# Designing a minibinder against gamma-glutamylcyclotransferase

The starting design is a 65-residue minibinder whose three helices lie against a gamma-glutamylcyclotransferase from Paracoccaceae. All structures and binding outcomes here are computed predictions, not laboratory measurements.

Target sequence: MARFYFAYGSNLLTERLAARCPGARLVGGAWLADHVVAFAKRGWMDGSGKATVLPRPGAVAPGVVYELAEGEFATLDAIEGVGRGCDRIDGVQVGAWRASLYVATAPETGCRPFDWYKALILAGAAQHGLDPAGFASLRAAPHDVDRDATRTGRIAALEALRAAGFHDWESLLA

Starting design: VILFFSDDDGDLTIELILALVYAYNQGYIDDDELKGQARKLIKKKKLDKDQAKAFMRKLAAWVGD

The two are predicted to dock like this:
């Protein structure tokens, strides 16, 4: 049975997801009804805001659906921190697909993403030709400039952005 | 009819990477500790230069959002 994953955050960028889940296959663009994407999941190690969906009647959360290979949901569960501030929700109708997605269990206001994290989302949206209007809120959200060139998460993000051809990734934030 | 099983050094490496990533993503270790533990594993497993680079790349890719 195929296992579908709805990505609405940093995993929108296919090269980012492929580095985590090399067997993943892009299915297509989709949206989650009655939700909005916000930087409301506080990162445990750096305090930065990560993407989650929040209930919002009448809104849509844009994203893409991937089909994951066997075992790759276990990998994503570990990466997303399932059981500690995040849960995987299965069997959710997203467009034509029943998919799994990850949701913050204790969302917070006032978090700001790092610049490179926001860039991953905007690059992914551009890569898949997703409607820019669906990302206007995220683009406008304030972010912190991360100057730590040795941060493991930043290094990985820039590697994925470069692999996707976004060599001037900072321009995505303008 | 051919049956394939995936049980090799790659699977053990994946488990070790997942354990480190879990500890980091839960806040039990910081970024410097993560890198230090990764280097210790590279040395213990006697990974050559190319293997060590691949290990660090995979580790970095699995650091959580």
């Amino acid at each position: 049975m195929a296992r579908f994953y709805f990505a609405y955050g940093s995993n929108l960028l296919t090269e980012r997801l492929a580095a985590r889940c090399p067997g993943a296959r892009l299915v297509g663009g989709a949206w989650l009804a009655d939700h909005v994407v916000a930087f409301a999941k506080r990162g445990w190690m750096d305090g930065s805001g990560k993407a989650t969906v929040l209930p919002r009647p009448g809104a849509v959360a844009p994203g893409v659906v991937y089909e994951l290979a066997e075992g790759e949901f276990a990998t994503l569960d570990a990466i997303e921190g399932v059981g500690r501030g995040c849960d995987r929700i299965d069997g959710v109708q997203v467009g034509a697909w029943r998919a799994s997605l990850y949701v913050a269990t204790a969302p917070e206001t006032g978090c700001r993403p790092f610049d490179w994290y926001k860039a991953l989302i905007l690059a992914g949206a551009a890569q898949h030709g997703l409607d820019p209007a669906g990302f206007a809120s995220l683009r406008a959200a304030p972010h912190d400039v991360d100057r730590d060139a040795t941060r493991t998460g930043r290094i990985a993000a820039l590697e994925a952005l470069r692999a996707a051809g976004f060599h001037d990734w900072e321009s995505l934030l303008a | 009819v051919i049956l394939f099983f995936s049980d090799d050094d790659g699977d053990l490496t994946i488990e070790l990477i997942l354990a480190l990533v879990y500890a980091y993503n839960q806040g039990y270790i910081d970024d410097d500790e993560l890198k230090g533990q990764a280097r210790k594993l590279i040395k213990k497993k006697k990974l050559d230069k190319d293997q060590a680079k691949a290990f660090m790349r995979k580790l970095a890719a699995w650091v959580g959002d």

At the end of the binder's first helix, Tyr24 rests on the target's Met45, Asn25 hydrogen-bonds to the backbone of target Ala78 and Ile79, and Gln26 and the nearby Tyr28 bond to target Arg84. From the second helix, Asp31, Leu34 and Lys35 engage the target's Thr150 and Thr152. The third helix sets Trp62 against target Arg20, Thr75 and Ile79, and the chain ends with Asp65 among the target's Arg16, Arg20 and Glu80.

Each design below makes swaps in the binder and is compared with the parent sequence, meaning the best design up to that point.

## 1. L18M/Q26K/A61T

With L18M/Q26K/A61T, predicted binding is weaker, and the binder has no reliable placement. In the parent sequence, Leu18 grazes target Ala78, Gln26 bonds to target Arg84, and Ala61 fits against target Ala19. Lysine could repel the arginine and threonine could crowd Ala19, but the swaps cannot be judged separately.

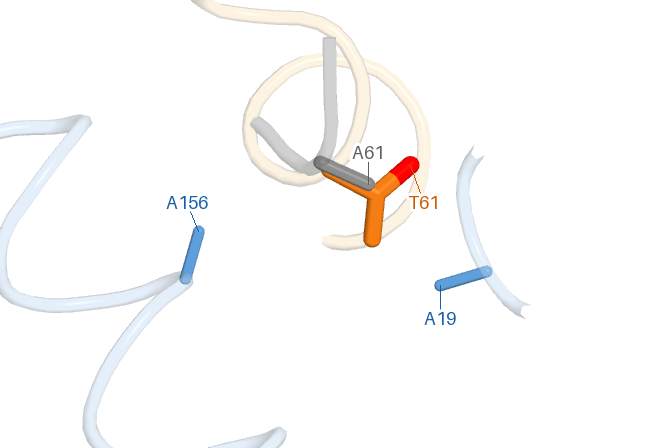
A61T near target Ala19 and Ala156, with the old side chain in gray, the new one in orange and target residues in blue. These views use one predicted model apiece and draw its polar contacts as dashes; the discussion ignores those that don't recur across predictions.

## 2. A60F

A60F is predicted to impair binding. Ala60, in the third helix, only brushes the target's Thr152 and Ala156. A rigid aromatic ring may fit poorly there, though the modelled complex is too uncertain to show it.

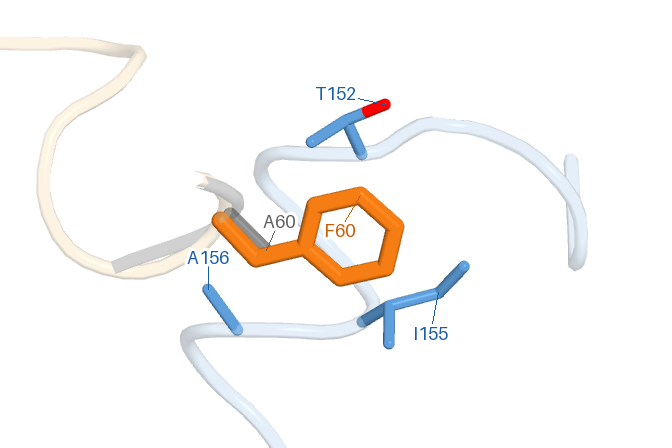
A60F beside target Thr152, Ile155 and Ala156.

## 3. Y24F/K35Y/A61Y

The Y24F/K35Y/A61Y design ranks far lower and yields no dependable binding arrangement. Phenylalanine keeps the ring that Tyr24 lays on target Met45. The new tyrosines are bigger departures, removing the Lys35 amine that bonds to the backbone of target Thr150 and adding bulk beside target Ala19. Which swap matters most is unresolved.

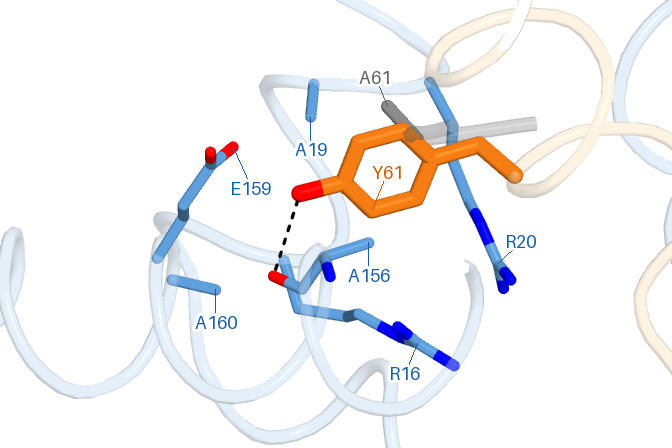
A61Y among target Arg16, Ala19, Arg20, Ala156 and Glu159.

## 4. Q26E

Q26E leaves predicted affinity about the same. Glu26 turns the hydrogen bond with target Arg84 into a salt bridge, and its backbone bonds to target Trp44. Meanwhile the binder's Asn25 loses its bond to Ile79, and Tyr28 its bond to Arg84, so gains and losses may cancel.

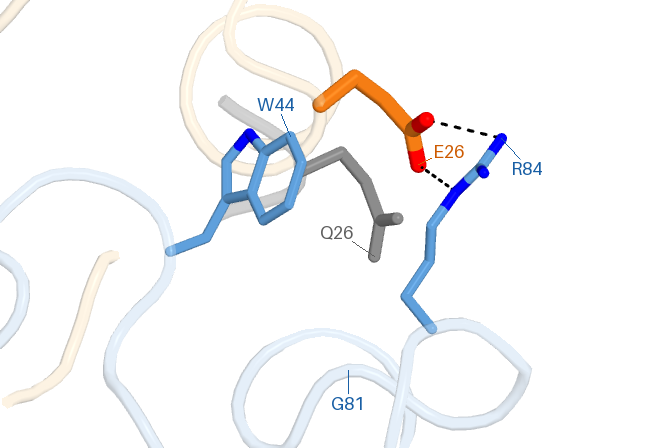
Q26E with target Trp44, Gly81 and Arg84.

## 5. Y24Q/Q26E/D65F

Predicted binding is much weaker for Y24Q/Q26E/D65F, and its position on the target is uncertain. Q26E alone is neutral, which points toward the other swaps or the combination. Gln24 takes away the ring on target Met45, while Phe65 trades salt bridges with target Arg16 and Arg20 for a large hydrophobic group in a polar site.

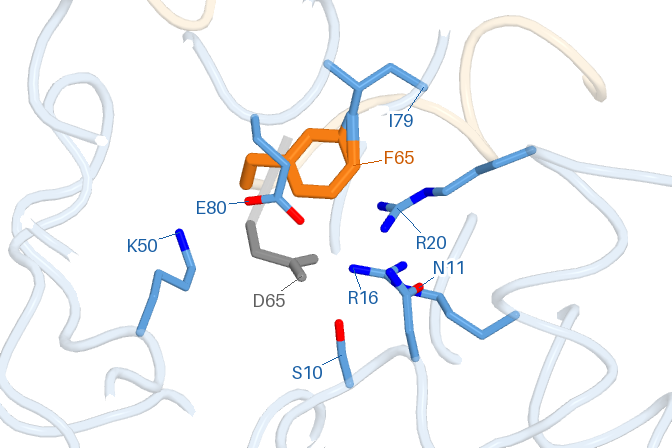
D65F surrounded by target Ser10, Arg16, Arg20, Lys50 and Glu80.

## 6. Q26N

Q26N ranks about level with the parent sequence. The shorter amide still packs and hydrogen-bonds against target Arg84, and its backbone adds a bond to target Trp44. The polar side chains tried alone here appear roughly interchangeable.

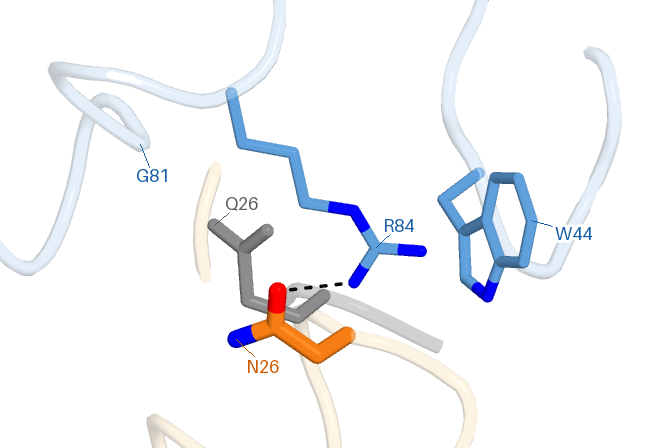
Q26N next to target Trp44, Gly81 and Arg84.

## 7. W62T

Predicted affinity is lower with W62T, and no convincing complex emerges. Trp62 spreads its broad ring over the target's Arg20, Thr75 and Ile79. Threonine is probably too small to cover that patch.

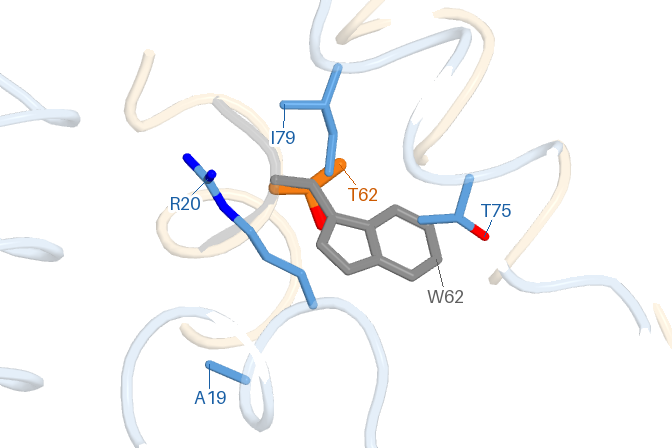
W62T facing target Ala19, Arg20, Thr75 and Ile79.

## 8. D65P

D65P is predicted to improve binding greatly. The terminal Asp65 forms salt bridges with target Arg16 and Arg20, but also sits close to the like charge of target Glu80. Pro65 instead packs against Lys50 and Glu80 and bonds through its backbone to Ser10 and Arg16. Elsewhere, the binder's Gln26 gains contact with target Gly81, while Tyr28 lets go of Arg84.

Relieving the repulsion and stiffening the tail plausibly outweigh the lost salt bridges. D65P enters the parent sequence.

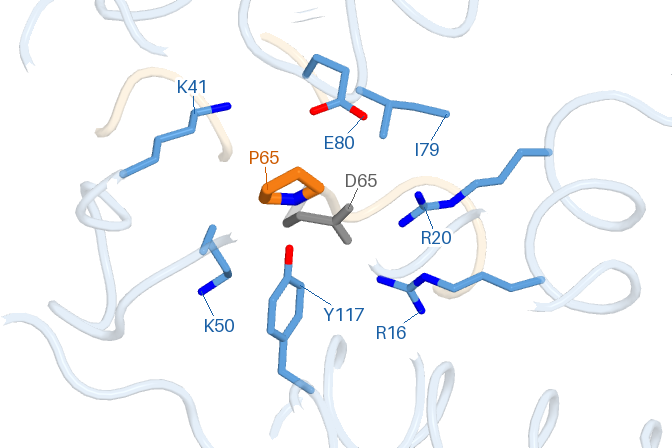
D65P amid target Arg16, Arg20, Lys50, Glu80 and Tyr117.

## 9. Q26Y/I29K/P65E

Q26Y/I29K/P65E ranks far below the new parent sequence, with no trustworthy fit to the target. Glu65 would restore a negative side chain near target Glu80. However, Tyr26 also brings bulk to target Gly81 and Arg84, and Lys29 charges a loop position that skims target Met45, so the cause remains open.

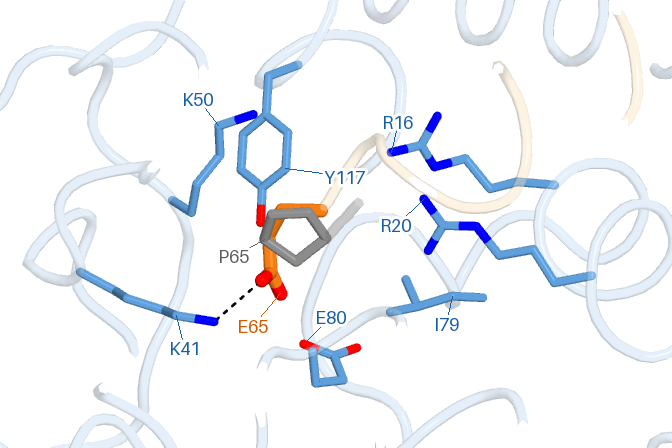
P65E with target Arg16, Arg20, Lys50, Glu80 and Tyr117.

## 10. Q26M

Q26M makes predicted binding stronger. Methionine gives up the glutamine's hydrogen bond to the backbone of target Gly81, yet keeps the packing on Gly81 and Arg84 and its own backbone bond to Arg84. The binder's Tyr22 also settles on target Ala78. A flexible nonpolar chain may suit this loop because it lies along the arginine's hydrocarbon stem without burying a polar group. Q26M is carried forward.

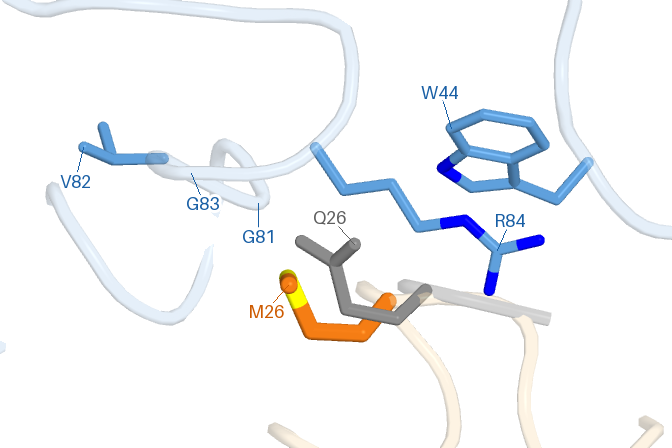
Q26M along the target loop from Gly81 to Arg84, with Trp44.

## 11. N25K

With N25K, predicted affinity is far lower and the binding mode is no longer well defined. Asn25 packs on target Ile79 and hydrogen-bonds to the backbone of Ala78 and Ile79. Lysine likely overshoots partners that a short amide reaches neatly.

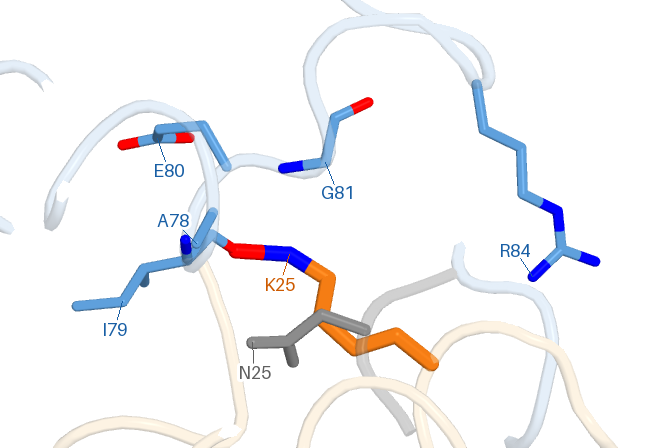
N25K near target Ala78, Ile79, Glu80 and Arg84.

## 12. G27F

G27F is predicted to impair binding severely. Gly27, in the loop after the first helix, makes only glancing contact with target Trp44, Met45 and Arg84. Phe27 packs against them, but the binder's Tyr22 leaves Ala78. These contacts hardly explain so large a drop; the turn may need a backbone shape that glycine adopts most easily.

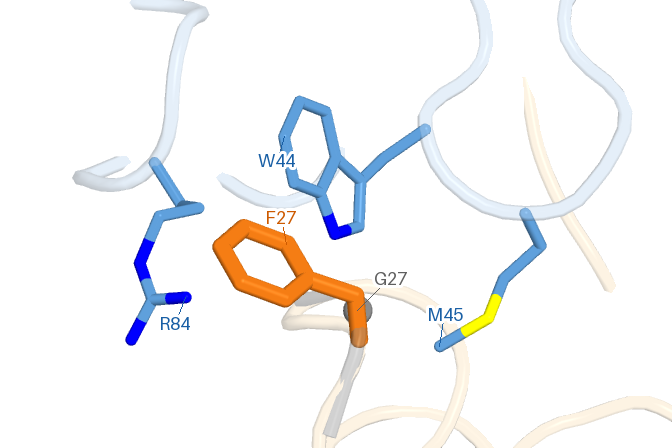
G27F against target Trp44, Met45 and Arg84.

## 13. V63Q

The V63Q design ranks much lower, and its docking is doubtful. Val63, in the binder's tail, packs on target Thr152 while its backbone bonds to target Arg20. A longer, polar glutamine may lose that compact fit and unsettle the tail.

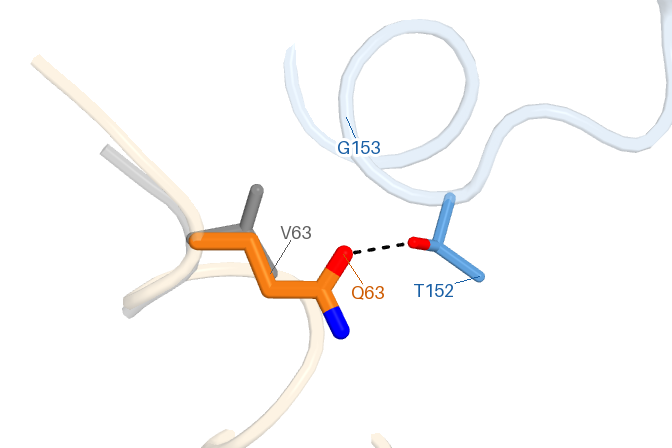
V63Q beside target Thr152 and Gly153.

## 14. K35R

Predicted binding is weaker with K35R. In the parent sequence, Lys35 bonds to both the backbone and the side chain of target Thr150. Arg35 keeps only the backbone bond, although the binder's Gly64 gains one to target Arg20. Since the charge is unchanged, lysine's smaller tip seems the better geometric match.

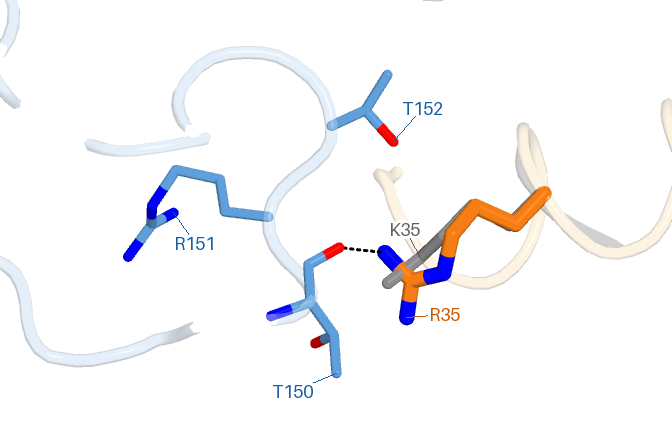
K35R with target Thr150, Arg151 and Thr152.

## 15. Y24F/K58R/A60K

Y24F/K58R/A60K has higher predicted affinity. Lys60 packs on target Thr152 and forms a salt bridge with target Glu159, both beyond the light touch of alanine. Phe24 rests on target Met45, which Tyr24 no longer holds steadily in the parent sequence. Position 58 makes no lasting target contact with either residue. The binder's Ala61 and Pro65 also gain packing on Arg20 and Met45, respectively.

The salt bridge and the ring contact are both plausible contributors, but neither is tested alone. All three swaps join the parent sequence.

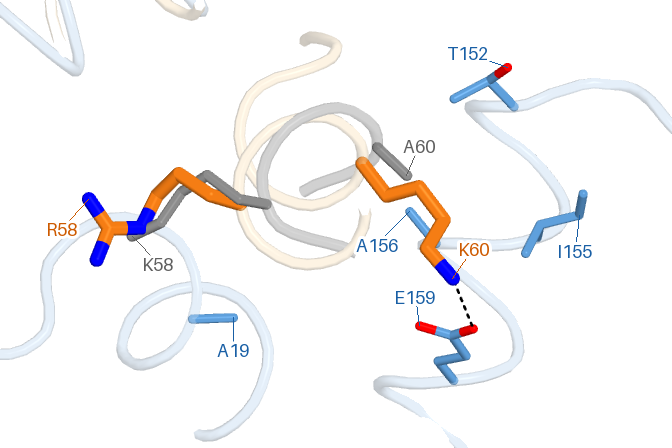
A60K and K58R, with target Thr152, Ile155, Ala156 and Glu159.

## 16. L18V

L18V ranks lower. Leu18, in the first helix, now packs on target Ala78, which the shorter valine scarcely reaches. The binder's Phe24 and Asn25 lose their packing on Met45, and Ala61 on Arg20, while Tyr28 gains some on Arg84. Leucine's length may help seat the whole helix.

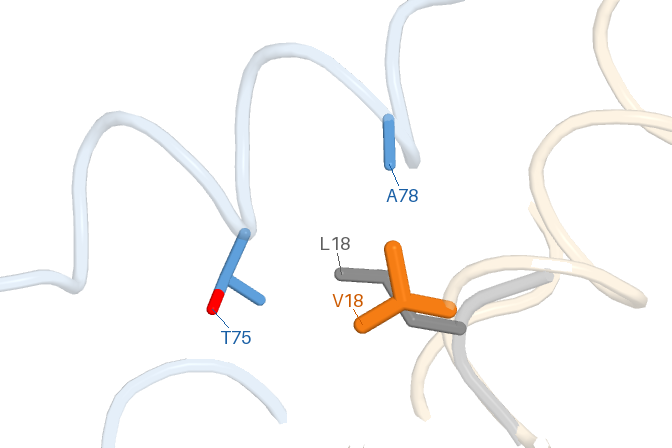
L18V opposite target Thr75 and Ala78.

## The final design

The best design is number 15, which carries Y24F/Q26M/K58R/A60K/D65P relative to the start. Its predicted binding is far stronger than the starting design's, and its interface is modelled with confidence.

Final sequence: VILFFSDDDGDLTIELILALVYAFNMGYIDDDELKGQARKLIKKKKLDKDQAKAFMRRLKAWVGP

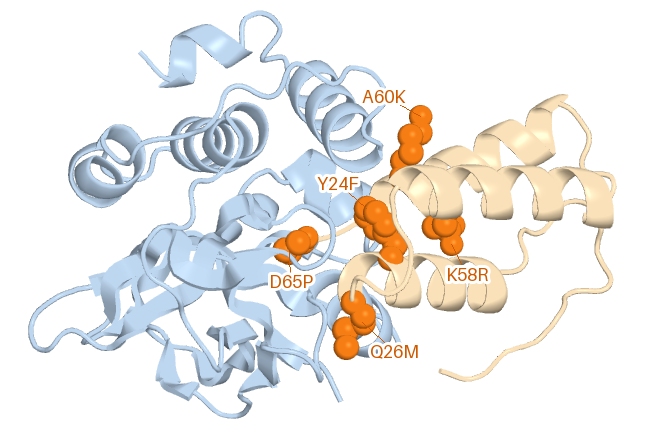
The whole final complex, with the target in pale blue, the binder in pale orange and side chains that differ from the start as orange spheres.

## What this target wants

Around the binder's first helix, the predictions favor nonpolar packing with a precise polar anchor. Leu18 and Tyr22 cover target Ala78, Phe24 meets Met45, and Met26 lies along Gly81 and Arg84. Asn25 supplies the short amide that bonds to the target backbone, and Gly27 leads into the turn.

Around the target's Thr150 and Thr152, the modelled interface relies on hydrogen bonds from Asp31 and Lys35 and compact packing from Leu34 and Val63. In the third helix, it favors a large aromatic Trp62 over target Arg20, Thr75 and Ile79. A small Ala61 and a Lys60 that reaches target Glu159 fit alongside, though evidence for these comes from combined swaps. The clearest predicted gain is Pro65, which leaves the backbone to engage the target's arginines.

The predictions argue against an acidic side chain near target Glu80, phenylalanine at binder positions 27 or 60, smaller residues at 18 or 62, and longer polar ones at 25, 35 or 63. An added salt bridge or extra packing does not by itself ensure stronger predicted binding.